The target is a DUF3558 domain-containing protein from Lentzea.

Target sequence: MNRPKAVDLKTLDPCTLVTPEVKTALGVRLATPGTPDPEYGAGSKACGNNYEDRTYSSAIHTLLNGGVDRLKRTVGEAELTPLQVAGYPAYLDQRETKNIGPACDIYIDAHDGQLLLVSAFAFAEPKATADGACAQATKLANAVGPVLATK

Starting minibinder sequence: DDEELFNKYKQQVHSIARRARYNGKVSEETKKELREIKKVFKKFLKSPDVDKEIVKYLLEVLDSLLKIQ

The two are predicted to dock like this:
């Protein structure tokens, strides 16, 4: 158990993590409520983000239907790279998917049975790469992780 | 407001694509979602506030997702 503070995500609006300070630091143009993914459990919420630099977009999701154990089963432990985000255990899944584009997902172990997902991705951007998506996701995760710890 | 709505739908398409990648399938419920998104994106082709090249690409992505099983 390595969390600085377990944060119950059931009532968290992930857009509140994208503070004015985060927006300024990362060049976030919009941070607006997104469409919840039904596979993330009842009550899950999303925040869609775009940037002044239009190469990548991002989203932050609350996953309420299982924690790290579920993540390892669904994504596969071999596909995940462990890291730390603001003292939280986190897991990175880098991918390039045919007909979709590059993406990178960082799952932050916020609470038993719950994850905060920070995802970055691109559509139709020739300069976009999976490494670039991971750089973007990592910047966002590191910026919102300290805010998460205050909740 | 077209930009905010477009941002929302871009995120939703990415979420669906993630599901399709992990599941290897696209459920009929998800295909209903995709068809509704497609109607909205066709309207974005007429919007001055949205990058039409990205909209056209996303329409191709939606068509590809709809063809999965």
């Amino acid at each position: 158990m390595n969390r600085p503070k377990a944060v119950d995500l059931k009532t968290l609006d992930p857009c509140t993590l994208v503070t004015p300070e985060v927006k300024t630091a990362l060049g976030v143009r919009l941070a607006t409520p997104g469409t919840p993914d039904p596979e993330y459990g009842a009550g899950s919420k999303a925040c869609g983000n775009n940037y002044e630099d239009r190469t990548y977009s991002s989203a932050i999701h609350t996953l309420l239907n299982g924690g790290v154990d579920r993540l390892k089963r669904t994504v596969g432990e071999a596909e995940l790279t462990p890291l730390q985000v603001a003292g939280y255990p986190a897991y990175l899944d880098q991918r390039e998917t045919k007909n979709i584009g590059p993406a990178c997902d960082i799952y932050i172990d916020a609470h038993d049975g719950q994850l905060l997902l920070v995802s970055a991705f691109a559509f139709a951007e020739p300069k976009a790469t999976a490494d670039g998506a991971c750089a973007q996701a990592t910047k966002l995760a590191n910026a919102v992780g300290p805010v998460l710890a205050t909740k | 407001d077209d930009e905010e709505l477009f941002n929302k739908y871009k995120q939703q398409v990415h979420s669906i694509a993630r599901r399709a990648r992990y599941n290897g399938k696209v459920s009929e419920e998800t295909k209903k979602e995709l068809r509704e998104i497609k109607k909205v994106f066709k309207k974005f082709l007429k919007s001055p506030d949205v990058d039409k090249e990205i909209v056209k690409y996303l329409l191709e992505v939606l068509d590809s997702l709809l063809k999965i099983q």

All structures and binding effects described here are predicted by computation, not measured.

## Variant 1

Changing the binder by Asn7Leu and Gln11Val greatly increases predicted affinity. In the binder's first helix, Asn7 hydrogen-bonds to target Thr32 and the Gly48 backbone, whereas leucine lies across Leu30, Thr32, Gly48, Asn49 and Asn50. Position 11 trades a hydrogen bond to the target's Thr35 backbone for packing against Ala59. Burying nonpolar side chains on these strands probably outweighs the lost bonds. This variant becomes the parent.

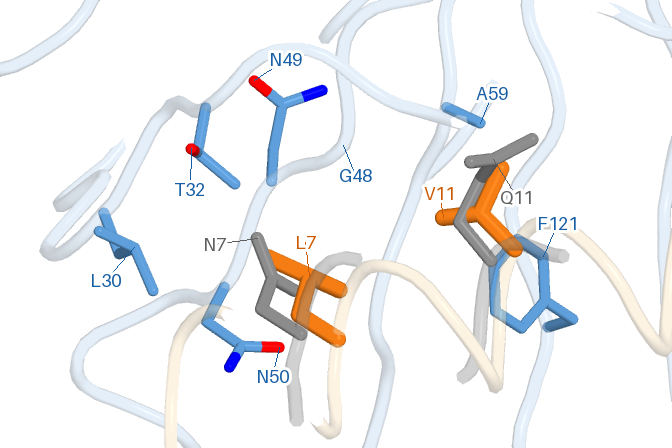
Asn7Leu and Gln11Val near Leu30, Thr32, Asn50 and Ala59, with old side chains gray, new ones orange and target residues blue. Dashes in these pictures mark polar contacts in a single prediction; the text counts only contacts that most of the models share.

## Variant 2

With His14Gln, Arg19Lys and Arg21Lys, the design ranks higher. Gln14 preserves histidine's packing against target Phe121 and Phe123 and adds a hydrogen bond to Arg95. Lys19 forms salt bridges to both Asp37 and Glu39 of the target, where arginine paired only with Asp37. Lys21 keeps the bridge to Glu79 but loses that to Asp93. The new polar contacts may explain the gain, and all three changes carry forward.

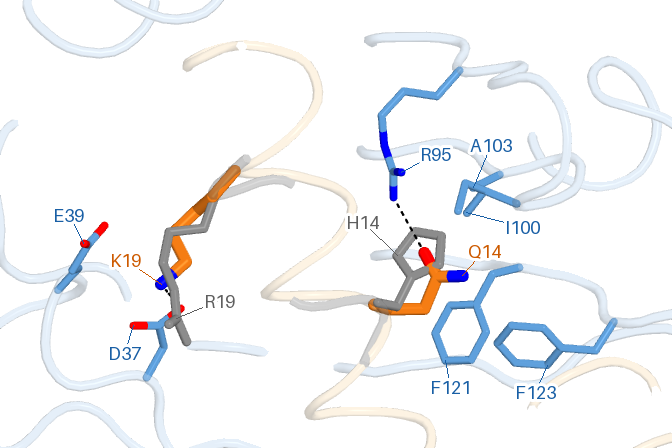
His14Gln and Arg19Lys with target Asp37, Glu39, Arg95, Phe121 and Phe123.

## Variant 3

Leu7Met and Gln12His leave predicted affinity essentially unchanged. Methionine covers the same target residues as leucine, and histidine rests on target Thr35 as glutamine did. Position 7 apparently accepts another flexible, nonpolar side chain of similar size. The parent is retained.

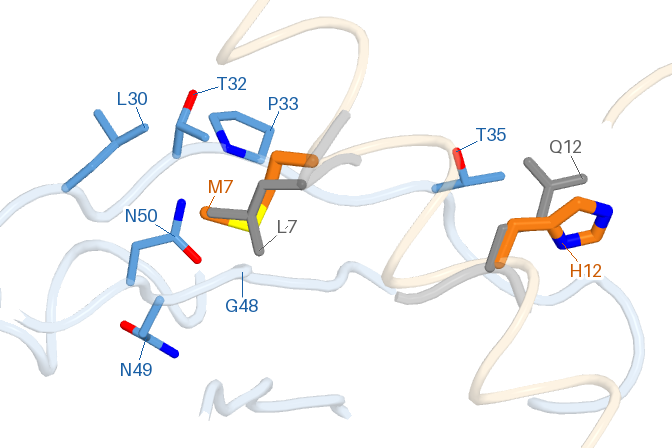
Leu7Met and Gln12His near target Leu30, Thr32, Thr35 and Asn50.

## Variant 4

The modelled interface deteriorates sharply with Lys10Trp and Ser15Phe. Tryptophan packs against target Asn50 but loses lysine's hydrogen bonds to Asn50 and Ser57. Where Ser15 only grazed the target, phenylalanine presses against Gly34, Ala46, His61 and their neighbours. The binder shifts, and its Glu3 and Glu4 leave target Leu30, suggesting that the added bulk displaces the helix. The parent stands.

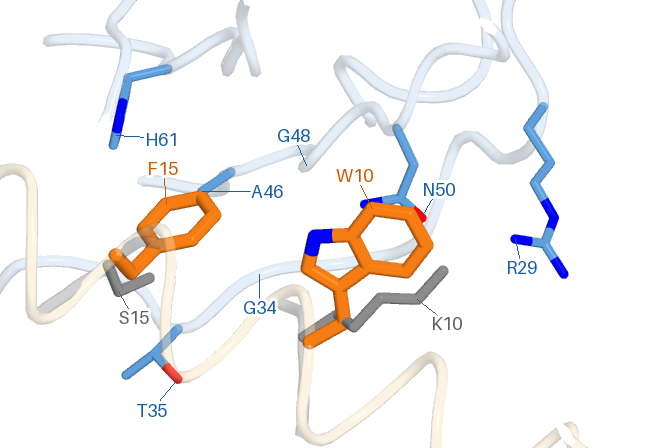
Ser15Phe and Lys10Trp near target Gly34, Ala46, Asn50 and His61, with the old binder laid onto the new pose.

## Variant 5

Leu7Tyr, Lys21Arg and Leu58Ile together rank far lower and are dropped. No reliable binding arrangement emerges, so new contacts cannot be assigned. Arginine already occupied position 21 in earlier designs, which casts more suspicion on the others: tyrosine may be too large for leucine's site, or isoleucine may sit poorly against target Phe123.

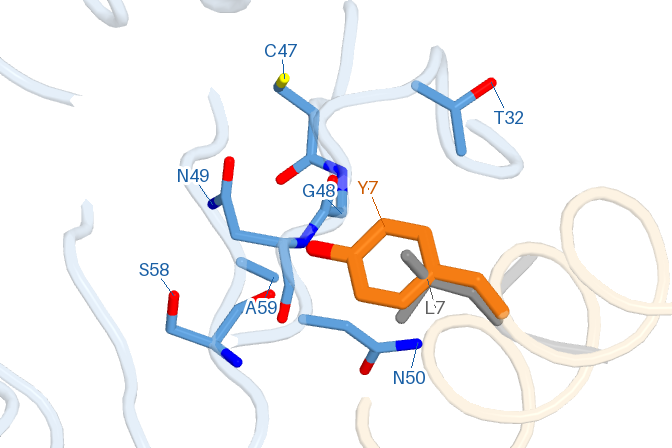
Leu7Tyr near target Thr32, Gly48 and Asn50, with the variant laid onto the earlier design's pose.

## Variant 6

Lys8His, Ala17Glu and Arg18Lys are expected to reduce affinity greatly. Glu17 gains a salt bridge to target Arg95, but His8 loses lysine's packing on Gly34 and Thr35, and the binder moves. Arg18 had hydrogen-bonded to target Tyr40 and Ser119 and paired with Asp105. Lysine gives up those bonds for one to His61, perhaps because its single amino group cannot span the same partners. None of the changes is kept.

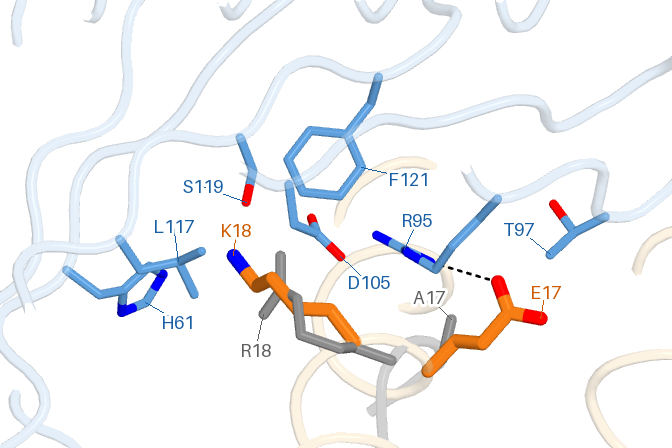
Arg18Lys and Ala17Glu with target His61, Arg95, Asp105 and Ser119.

## Variant 7

The combination of Gln12Leu, Arg18Lys and Lys19Gln underperforms in silico. Leu12 keeps contact with target Thr35 and reaches Asp37. Lys18 here retains the bonds to target Asp105 and Tyr40, but exchanges Ser119 for Tyr107 and leaves Leu117. Neutral Gln19 hydrogen-bonds to Asp37 without replacing lysine's salt bridges. Removing positive charge beside this acidic patch plausibly contributes, and the parent remains.

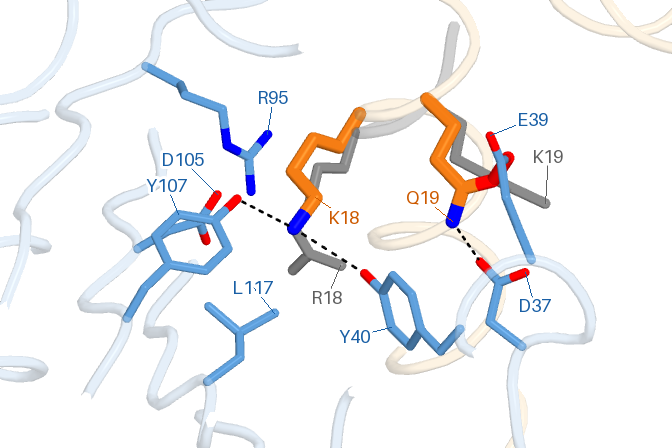
Arg18Lys and Lys19Gln with target Asp37, Glu39, Tyr40 and Asp105.

## Variant 8

Predicted affinity decreases with Glu3Tyr and Asp51Gln, which are set aside. Each removes an acid paired with a target arginine: Glu3 with Arg29, and Asp51, in a binder loop, with Arg54. Neither replacement makes a firm contact, and binder Leu7 slides off target Leu30 and Thr32. The salt bridges may help hold the binder in register.

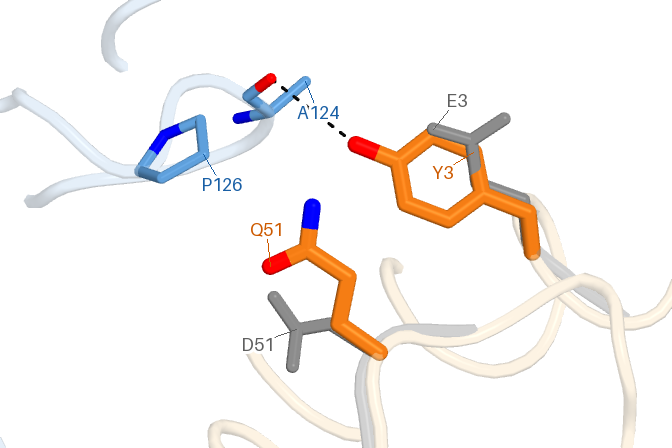
Glu3Tyr and Asp51Gln with target Ala124 and Pro126, the old binder laid onto the new pose.

## Variant 9

A variant carrying Leu7Gly and Lys19Met ranks far below the parent and is discarded. Glycine has no side chain to cover leucine's site and only brushes target Thr32; it also tends to destabilize helices. Methionine lies against target Asp37, Glu39 and Tyr40 but cannot form salt bridges. The binder shifts, probably reflecting the loss of both packing and charge pairing.

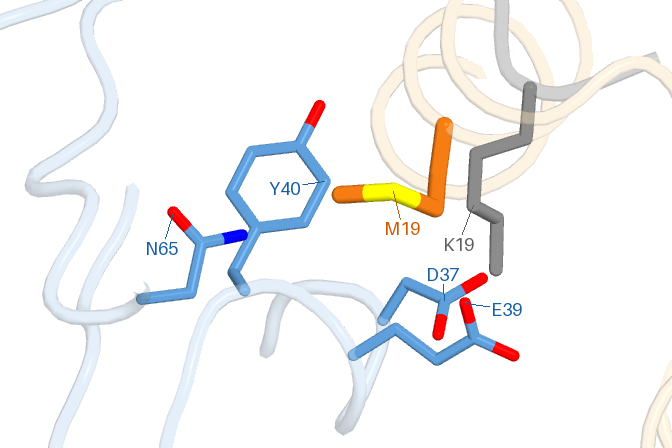
Lys19Met near target Asp37, Glu39 and Tyr40.

## Variant 10

Glu3Gln and Glu4Arg cause the modelled interface to deteriorate. Gln3 loses the salt bridge to target Arg29 and the hydrogen bond to Asn50, while Arg4 stays on Leu30 and hydrogen-bonds to Thr32. As in variant 8, the result suggests that negative charge suits this end of the helix. The parent keeps both glutamates.

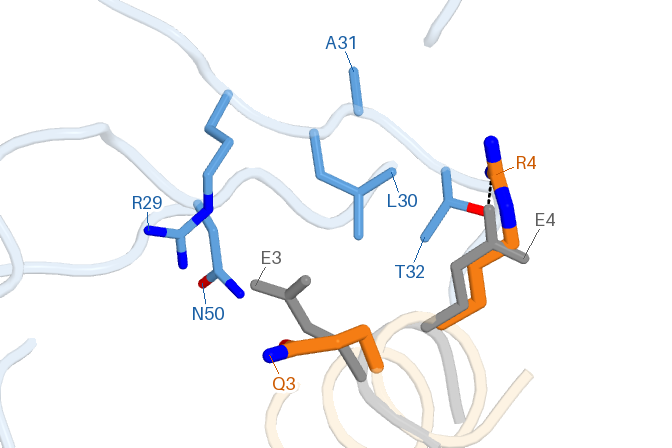
Glu3Gln and Glu4Arg beside target Arg29, Leu30, Thr32 and Asn50.

## Variant 11

Ile54Val and Leu58Gln, in the binder's third helix, are expected to enhance affinity. Valine packs against target Phe123, which isoleucine scarcely reached, while Gln58 largely gives up leucine's contact with that ring. Binder Tyr57 gains contact with target Ala122. The helix may settle more comfortably against this loop, although the contacts do not clearly explain the gain. This is the new parent.

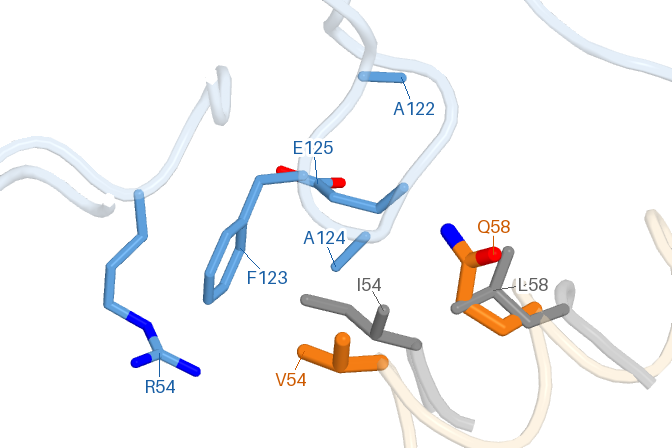
Ile54Val and Leu58Gln beside target Ala122, Phe123 and Ala124.

## Variant 12

With Ser64Leu and Leu65Glu, predicted affinity falls. Leu64 still touches target Asn99 but cannot make serine's hydrogen bond to its backbone. Glu65 bonds to Asn99 yet abandons leucine's packing against target Ile100. This loop seems to prefer the parent's arrangement, a small polar residue followed by a nonpolar one, which is retained.

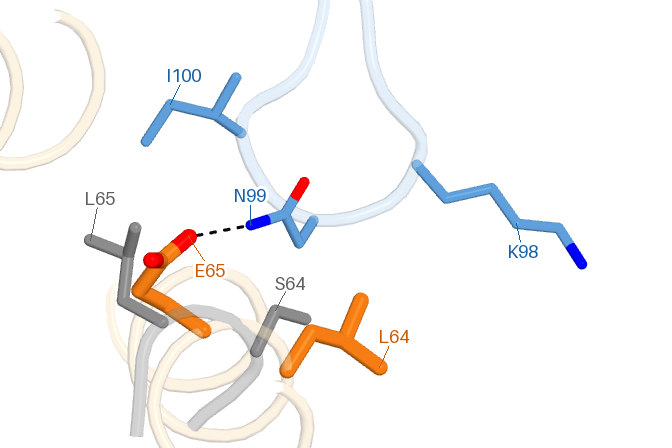
Ser64Leu and Leu65Glu near target Asn99 and Ile100.

## Variant 13

Phe6Leu, Ala20Met and Val54Ile rank lower as a set and are not adopted. Positions 6 and 20 have no stable target contact before or after, and either residue at 54 packs against target Phe123. The contacts leave the decline unexplained; altered packing within the binder is one possibility.

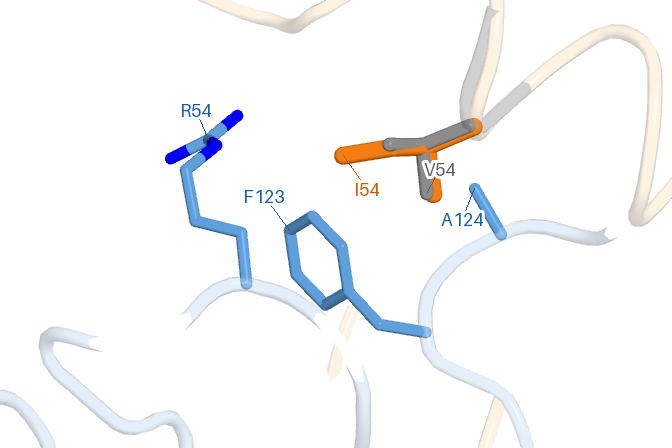
Val54Ile beside target Phe123 and Ala124.

## Variant 14

The design with Leu7Gln and Ser15Asp underperforms badly in silico. Polar glutamine holds none of leucine's contacts on the target strands. Asp15 loses serine's contact with target Asp37, whose like charge may repel it. The result again points to a preference for nonpolar packing at position 7, though either change could be responsible. The parent stays.

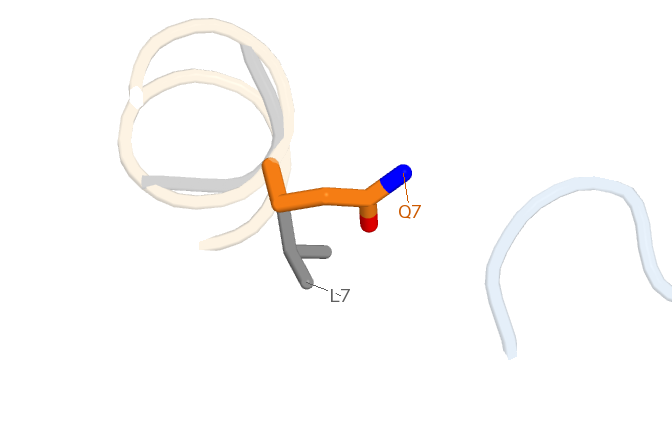
Leu7Gln, with the old binder laid onto the new pose and no target residue close enough to be drawn.

## Variant 15

Lys8His, Ser15Asn and Ser64Met greatly decrease predicted affinity. His8 adds hydrogen bonds to target Thr35 and the Pro33 backbone, and Asn15 bonds to Asp37 and Tyr40. However, Met64 loses serine's bond to the target's Asn99 backbone, and binder Lys19 no longer packs against Asp37 and Glu39. These losses hardly explain so large a decline, but new hydrogen bonds evidently need not improve a design. The changes are dropped.

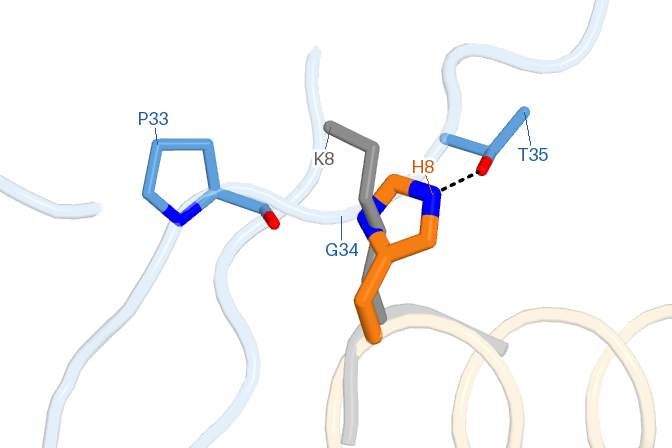
Lys8His next to target Pro33, Gly34 and Thr35.

## Variant 16

With Lys10Val, Tyr22Asn and Glu60Ser, the modelled interface improves. Val10 exchanges a hydrogen bond to target Ser57 for packing against Phe121 and Phe123. Asn22 stays on target Val75 but loses tyrosine's bond to Asp93, and position 60 remains marginal. Binder Phe6 now reaches target Phe123, and Gln58 hydrogen-bonds to the backbone of Ala122 and Phe123. A closer fit around these aromatic rings is a plausible cause, and all three changes are kept.

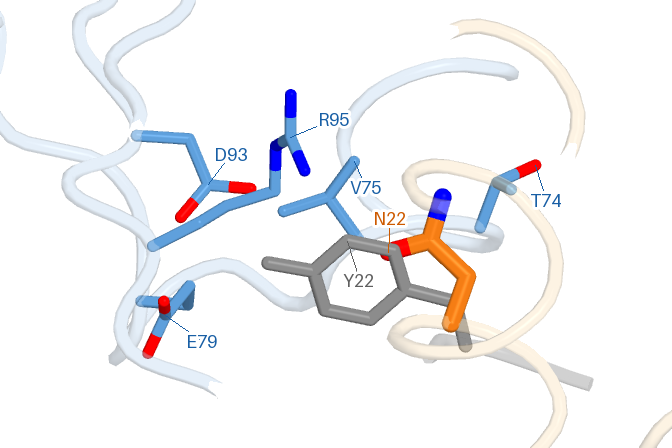
Tyr22Asn near target Val75, Glu79, Asp93 and Arg95.

## What the target favors

Variant 16 is the best design overall, ranking far above the start with a confidently predicted interface.

Final sequence: DDEELFLKYVVQVQSIARKAKNNGKVSEETKKELREIKKVFKKFLKSPDVDKEVVKYQLSVLDSLLKIQ

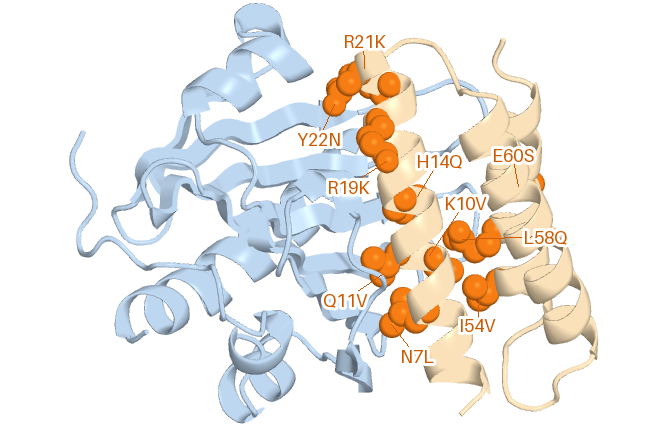
The final complex, with the target pale blue, the binder pale orange and side chains that differ from the start as orange spheres.

The predictions favor a first helix with moderately sized nonpolar side chains: leucine or methionine at 7 over target Leu30, Thr32 and Gly48 to Asn50, valine at 11 against Ala59, and valine at 10 against Phe121 and Phe123. Binder Phe6, Val54 and Tyr57 also gather around Phe123, with Gln58 bonding to the nearby backbone. Binder Ser64 and Leu65 suit target Asn99 and Ile100.

Around this packing, the models favor complementary charges. Binder Glu3 and Asp51 face target Arg29 and Arg54, while Arg18 pairs with Asp105, Lys19 with Asp37 and Glu39, and Lys21 with Glu79 and Asp93. Neutral Gln14 hydrogen-bonds to target Arg95.

Because every variant combines changes, individual preferences remain inferences. With that caution, the predictions argue against glycine, polar or aromatic residues at binder position 7, histidine at 8, anything larger than serine at 15 or 64, lysine at 18, and loss of charge at 3 or 19.